User: The target is the ATP-dependent Clp protease adapter protein ClpS from Bacteroidales.

Target sequence: MPQYKEQEGTGSKTRVKDEEPDMYDVVMLNDDFTTMDFVVEVLRTVFFHNQPAAERIMLAIHKKGQSVVGTYTLDIAESKQHKAMQMAQAEGFPLRVKVQPHKG

Starting nanobody, numbered sequentially: QVQLQESGGGSVQAGGSLRLSCVASGSISSIKDMDWYRQAPGKQRELVAGIINGVIPFYGDFVKGRFTISRDNAKNTVYLQMDSLKPEDTAVYYCAAEVLEDEYGPEVYWGHGTQVTVSS

Folding the sequences together gives this model.
């Protein structure tokens, strides 16, 4: 259980921290060998897009050469990158996935 | 809200075994994924294991077949069986649950963590 039930103080010099964590884009790159159906499967199972959204993103990757597939904190973005690339490696696909700072 | 509670950590000698558990409660139907991470002092938190789409286990490269993730859906619990432990496995192990929220995108909830210490 998160222990975040405490009241924040008021009227003192200590401010409630409202910094947002740095966010990172996960970017999936097009290649000539990874199948469209496999890309959709990864988008649905690793990135949790529904079928219509996954198909639109897959087409964007194909047409534009790459697309952002999700935005997360660094540790989660790297986890998602690893999951996607491990799935691709298991199927023999050369899918590349990169993590880069998100520009707000 | 989702709450996660890890248990099963402790101290063991190198070559020993531990089994970690993470029990989820609260709005558990919204959980899309549950993973294990670890963080050693002064290091970045890193993925240890997870289960893709409830079916496909995956592991960080450092695991090299030594750990096994499993899930008991009836108990909303994910397990990490850790065998052949090495001193470099010493870390706080965290359970993480990814929840898909439409308004603010996906959110990740973290457990409190459980310490694993492996002696030479």
């Amino acid at each position: 259980m998160p222990q975040y039930k405490e009241q924040e103080g008021t009227g003192s010099k200590t401010r409630v921290k409202d910094e947002e964590p740095d966010m990172y884009d996960v970017v999936m790159l097009n290649d000539d060998f990874t199948t469209m159906d496999f890309v959709v499967e990864v988008l649905r199972t690793v990135f949790f897009h529904n079928q219509p959204a996954a198909e639109r993103i897959m087409l964007a990757i194909h047409k534009k050469g790459q697309s952002v597939v999700g935005t997360y904190t660094l540790d989660i973005a790297e986890s998602k990158q690893h999951k996607a690339m491990q799935m691709a490696q298991a199927e023999g696909f050369p899918l590349r996935v990169k993590v880069q700072p998100h520009k707000g | 809200q989702v709450q996660l509670q890890e248990s099963g950590g402790g101290s063991v000698q190198a070559g020993g075994s531990l089994r970690l558990s993470c029990v989820a409660s609260g709005s558990i139907s919204s959980i899309k994924d549950m993973d294990w991470y670890r963080q050693a002092p002064g290091k970045q938190r890193e993925l240890v294991a997870g289960i893709i789409n409830g079916v496909i286990p995956f592991y960080g490269d450092f695991v090299k077949g030594r750990f096994t993730i499993s899930r008991d859906n009836a108990k909303n619990t994910v397990y990490l069986q850790m065998d052949s432990l090495k001193p470099e496995d010493t870390a706080v192990y965290y359970c993480a649950a990814e929840v898909l929220e439409d308004e603010y995108g996906p959110e990740v909830y973290w457990g409190h963590g459980t310490q694993v210490t492996v002696s030479s």

Expert: All structures and outcomes here are computed, and no experiment supports what they suggest about binding.

User: What happens with the binder edits lysine 32 to glutamine, aspartate 33 to glutamate and glutamate 98 to aspartate?

Expert: All three original residues touch target Phe48, while Asp33 and Glu98 form salt bridges with target Lys83 and Lys80, respectively. The design is predicted to be severely damaging, with no reliable placement. Altered acid lengths may misalign the bridges. The starting design remains the incumbent.

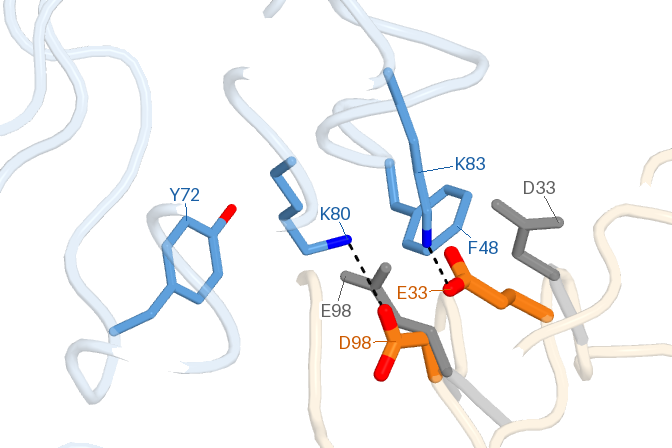
Glutamate 98 to aspartate and aspartate 33 to glutamate near target Phe48, Lys80 and Lys83, with old side chains gray, new ones orange and target residues blue. Throughout, dashed lines are the polar contacts of just the one model drawn; the text counts only contacts that most of the models share.

User: And isoleucine 52 to asparagine with glutamate 101 to glutamine?

Expert: Ile52, in CDR2, rests against target Thr45, Lys83 and Met87; Glu101, in CDR3, has no lasting contact. The pair is predicted to be highly damaging and is dropped. No convincing complex forms, possibly because nonpolar packing is lost.

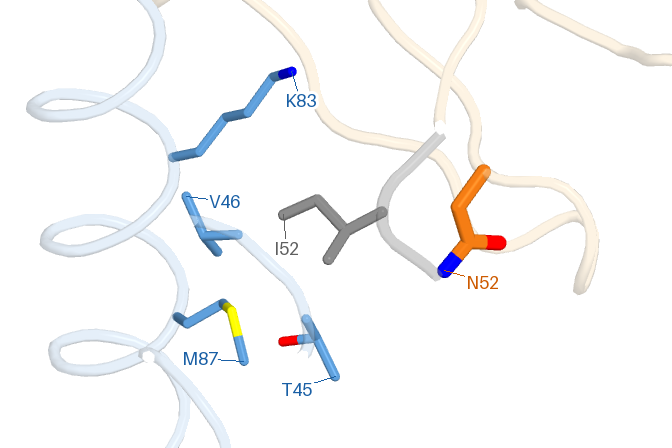
Isoleucine 52 to asparagine, overlaid near target Thr45 and Met87.

User: What about lysine 32 to glutamine, tyrosine 104 to glycine and glycine 105 to lysine?

Expert: Only Lys32, in CDR1, has a consistent contact, with target Phe48. This combination is predicted to be advantageous and becomes the incumbent. Gln32 still meets Phe48 and the other two stay clear of the target, so contacts don't explain the gain.

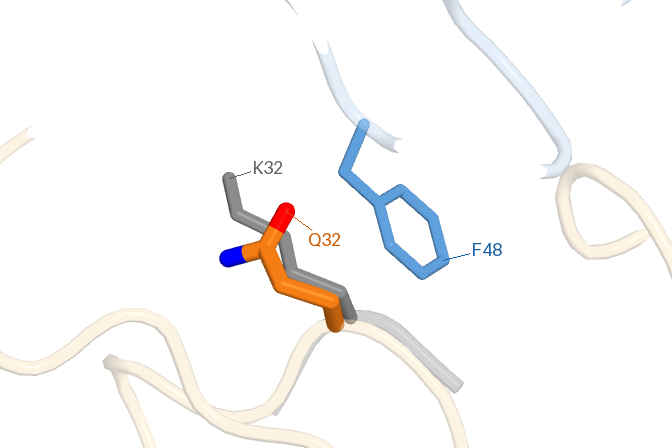
Lysine 32 to glutamine beside target Phe48.

User: Aspartate 33 to glutamate with valine 108 to isoleucine?

Expert: Asp33 touches target Phe48 and pairs with Lys83; Val108, in CDR3, sits against target Ile76. The change is predicted to be damaging, so the incumbent stays. Both replacements keep those partners, but the binder shifts. Its Phe58 reaches target Met87, while Ile52 and Asn53 lose their contacts, perhaps because the bulkier residues displace CDR2.

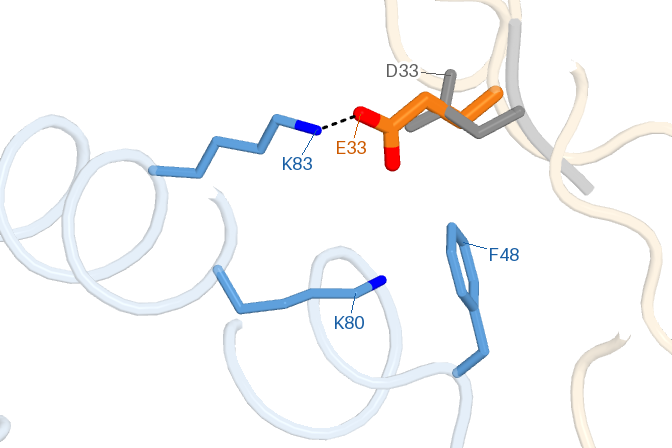
Aspartate 33 to glutamate near target Phe48 and Lys83.

User: Isoleucine 52 to asparagine, asparagine 53 to threonine and aspartate 102 to arginine?

Expert: Ile52 lies against target Lys83 and Met87, Asn53 meets target Thr45, and Asp102 has no regular partner. Predicted to be severely damaging, the design is discarded. Its placement is uncertain; altering neighboring CDR2 contacts together may be responsible.

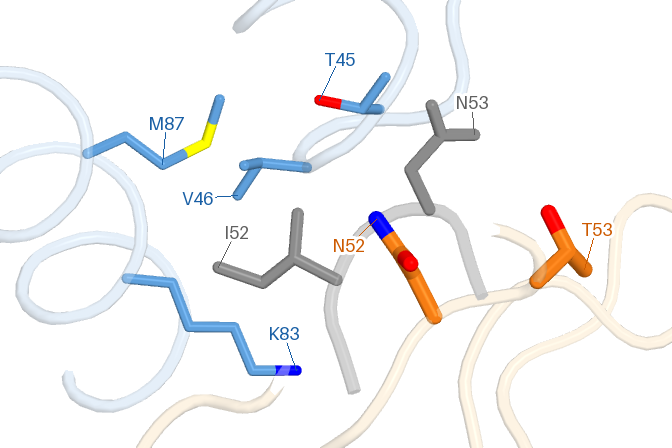
Isoleucine 52 to asparagine and asparagine 53 to threonine near target Thr45 and Met87.

User: How do phenylalanine 58 to asparagine and glutamate 98 to alanine fare?

Expert: Phe58, in CDR2, covers target His82, Lys83 and Gln86; Glu98 touches target Phe48 and bridges to Lys80. The edits are predicted to be highly damaging and are rejected. No dependable pose emerges, plausibly because both a ring and a salt bridge disappear.

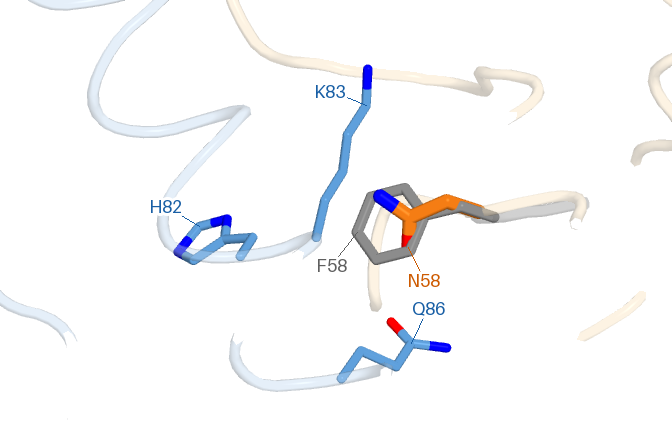
Phenylalanine 58 to asparagine, overlaid near target His82, Lys83 and Gln86.

User: Leucine 100 to isoleucine, valine 108 to tyrosine and tyrosine 109 to threonine?

Expert: In CDR3, Leu100 contacts target Phe48, Val108 contacts target Ile76, and Tyr109 has no stable partner. This set is predicted to be severely damaging and is left behind. The binder finds no clear position; tyrosine may be too large beside Ile76.

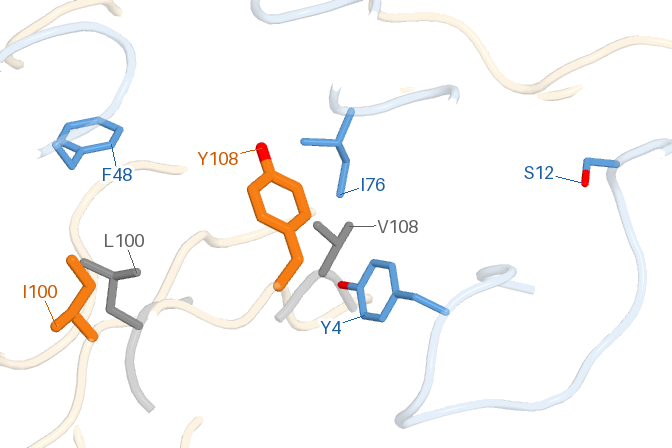
Valine 108 to tyrosine and leucine 100 to isoleucine, with target Phe48 and Ile76.

User: What of isoleucine 52 to glutamate with glutamate 98 to aspartate?

Expert: Ile52 leans on target Lys83 and Met87, and Glu98 on target Phe48 and Lys80. The incumbent stands, as the pair is predicted to be highly damaging. Docking is unresolved. Charge may be unwelcome near Met87, or aspartate too short for Lys80.

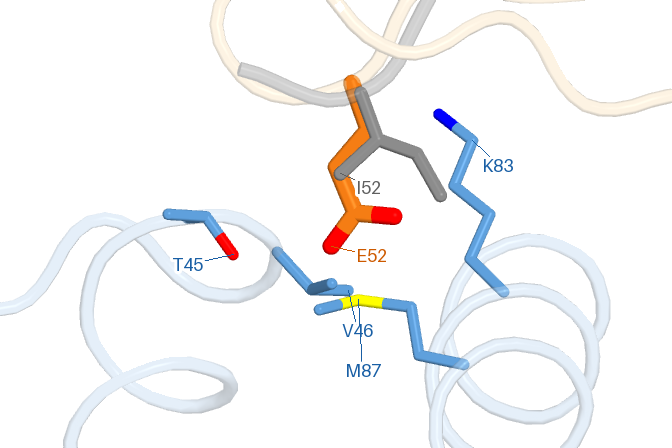
Isoleucine 52 to glutamate, overlaid near target Lys83 and Met87.

User: Aspartate 33 to tyrosine, isoleucine 52 to phenylalanine and tyrosine 109 to histidine?

Expert: Asp33 and Ile52 both meet target Lys83, also touching target Phe48 and Met87, respectively; Tyr109 holds nothing steadily. The design is predicted to be severely damaging and is set aside. No credible pose remains, perhaps because the rings crowd Lys83 and remove a salt bridge.

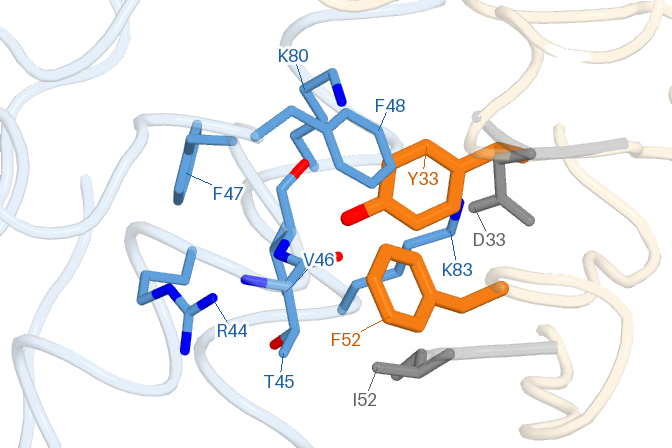
Aspartate 33 to tyrosine and isoleucine 52 to phenylalanine, overlaid near target Phe48 and Lys83.

User: And aspartate 35 to glutamine with phenylalanine 58 to glutamate?

Expert: Asp35, in CDR1, forms a salt bridge with target Lys83, which Phe58 touches along with His82 and Gln86. These edits are predicted to be highly damaging and go no further. The complex is poorly defined, suggesting that the new acid cannot replace the lost bridge and ring.

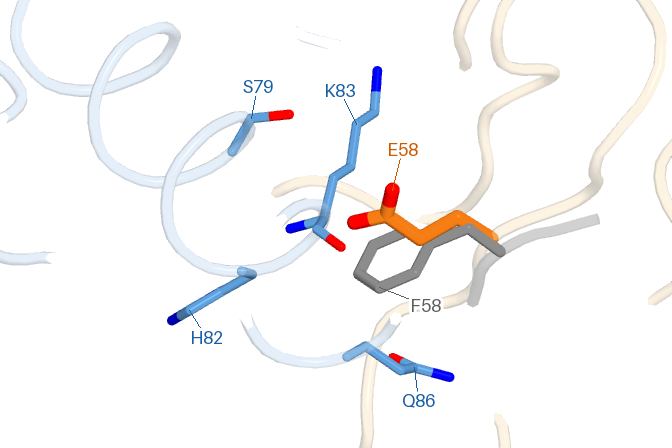
Phenylalanine 58 to glutamate, overlaid near target His82, Lys83 and Gln86.

User: Isoleucine 52 to asparagine, glutamate 98 to aspartate and glutamate 107 to valine?

Expert: Ile52 contacts target Lys83 and Met87, Glu98 engages target Phe48 and Lys80, and Glu107 lacks a steady partner. The trio is predicted to be severely damaging, leaving the incumbent unchanged. No trustworthy pose results, and the shortened acid at 98 is again a suspect.

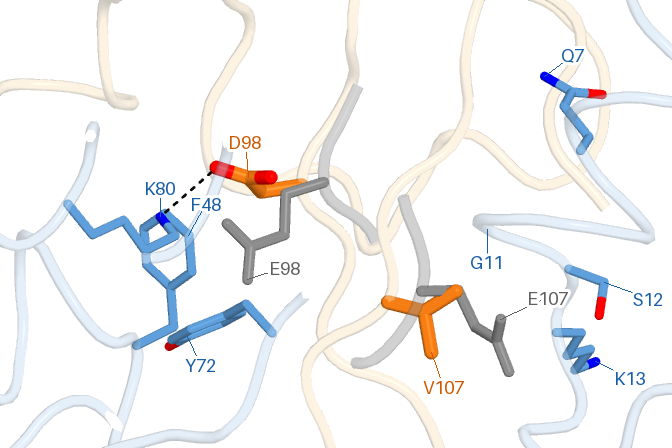
Glutamate 98 to aspartate and glutamate 107 to valine, with target Phe48 and Lys80.

User: Aspartate 33 to glutamate, isoleucine 52 to asparagine and glutamate 101 to glutamine?

Expert: Asp33 touches target Phe48 and bridges to Lys83, Ile52 meets target Lys83 and Met87, and Glu101 makes no lasting contact. The design is predicted to be advantageous and takes over as incumbent. The binder shifts: Glu33 keeps the bridge but leaves Phe48, Asn52 grazes target Thr45, and Asn53 loses it. Binder Phe58 trades His82 for Met87, and the backbone of binder Tyr59 hydrogen-bonds to target Gln86. Each edit appeared in a losing design, so their value seems to depend on context.

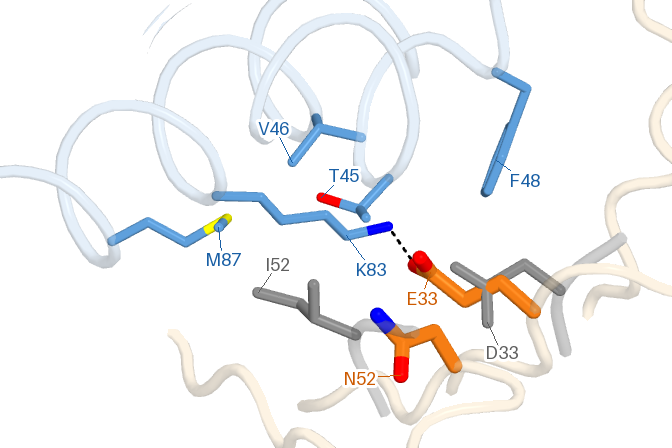
Aspartate 33 to glutamate and isoleucine 52 to asparagine near target Thr45 and Lys83.

User: Phenylalanine 58 to tyrosine, leucine 100 to aspartate and valine 108 to isoleucine?

Expert: Phe58 rests on target Lys83 and Met87, Leu100 brushes target Phe48, and Val108 meets target Ile76. The combination is predicted to be highly damaging and is not kept. With no reliable pose, extra bulk at 58 or 108 and charge near Phe48 are all possible causes.

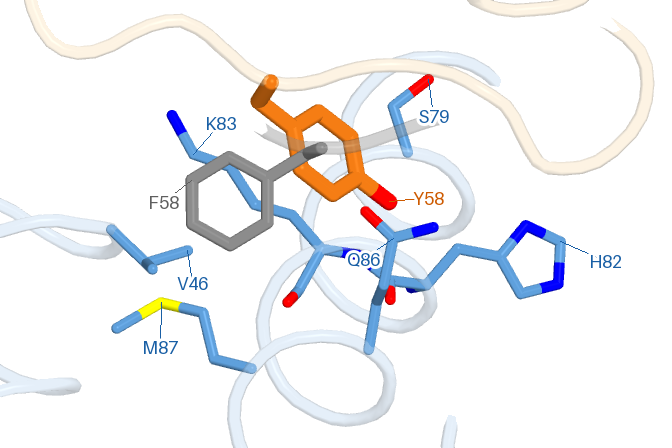
Phenylalanine 58 to tyrosine near target Lys83 and Met87.

User: Proline 57 to leucine with glutamate 107 to lysine?

Expert: Pro57, in CDR2, skims target Gln86; Glu107 has no consistent contact. The pair is predicted to be advantageous, giving a new incumbent. Leu57 and Lys107 add no contacts themselves. However, binder Asn52 hydrogen-bonds to the target's Thr45 backbone and Ile56 reaches Met87, while binder Tyr37 and Pro106 lose target Asp75 and Tyr72. Removing proline may let CDR2 settle differently.

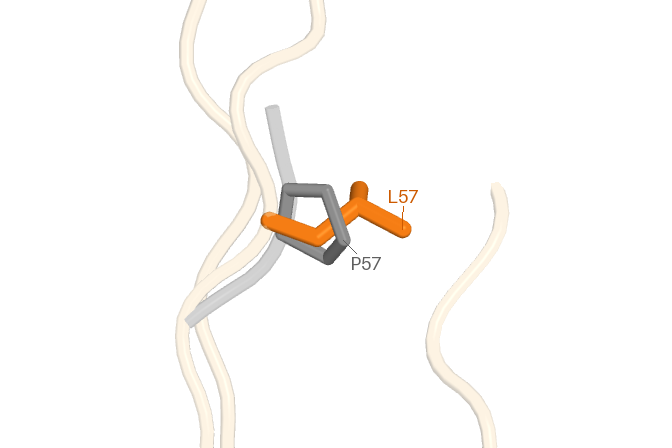
Proline 57 to leucine, with no target residue close enough to draw.

User: Asparagine 52 to phenylalanine, leucine 57 to lysine and glutamate 98 to leucine?

Expert: Asn52 bonds to the target's Thr45 backbone, Leu57 grazes target Gln86, and Glu98 engages target Phe48 and Lys80. This design is predicted to be severely damaging, and the incumbent holds. Placement becomes uncertain, plausibly because the nonpolar replacements can make neither the hydrogen bond nor the salt bridge.

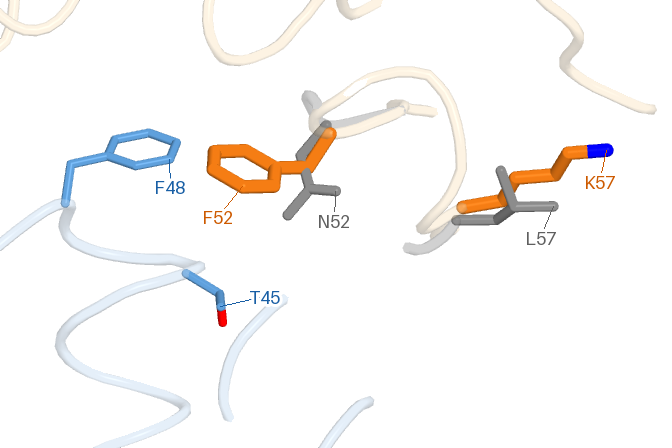
Asparagine 52 to phenylalanine and leucine 57 to lysine, overlaid with target Thr45 and Phe48.

User: Isoleucine 56 to tyrosine with leucine 100 to glycine?

Expert: Ile56, in CDR2, touches target Met87, and Leu100 touches target Phe48. The edits are predicted to be advantageous and are carried forward. Tyr56 lies against target Thr45 and Met87 and hydrogen-bonds to Glu41, which may explain the gain, though it is not tested alone. Gly100 loses contact. Binder Glu33 regains Phe48 while packing less against Lys83, and Pro106 regains target Tyr72.

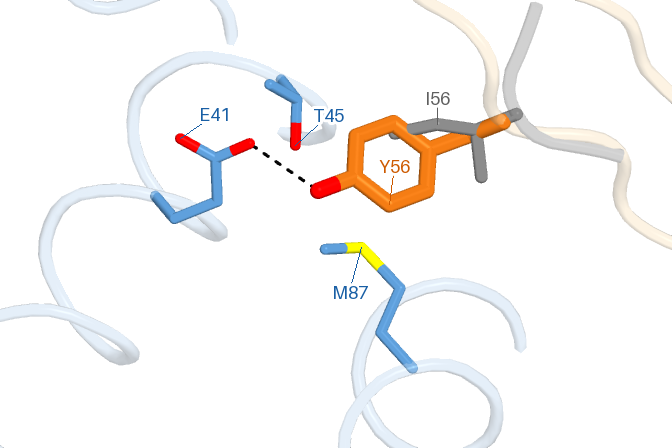
Isoleucine 56 to tyrosine near target Glu41, Thr45 and Met87.

User: Which design is best overall?

Expert: This last incumbent, whose predicted interface is confident and far better than the starting one: QVQLQESGGGSVQAGGSLRLSCVASGSISSIQEMDWYRQAPGKQRELVAGINNGVYLFYGDFVKGRFTISRDNAKNTVYLQMDSLKPEDTAVYYCAAEVGQDEGKPKVYWGHGTQVTVSS

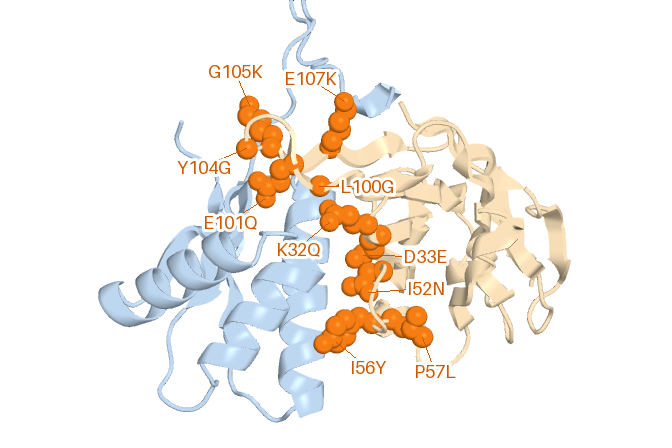
The final complex, target pale blue and binder pale orange, with changed side chains as orange spheres.

User: What does this target want from a binder?

Expert: The predictions favor acids at binder positions 33 and 35 for target Lys83, and glutamate at 98 for Lys80, with Gln32, Glu33 and Glu98 lining target Phe48. In CDR2, they favor Phe58 against target Lys83 and Met87, a tyrosine at 56 reaching Glu41, and, in this setting, a small polar Asn52 bonding to Thr45's backbone.

Compact Val108 and framework Trp110 cover target Ile76. Framework Tyr37, Gln44 and Arg45, never edited, make polar contacts with target Ser79, Glu78 and Asp75, respectively.

The predictions discourage replacing Glu98 or Phe58, neutralizing 33 or 35, enlarging Val108, and putting a ring or an acid at 52. Since edits always come in groups, these warnings are inferences, and an edit that loses in one combination can help form a better design in another.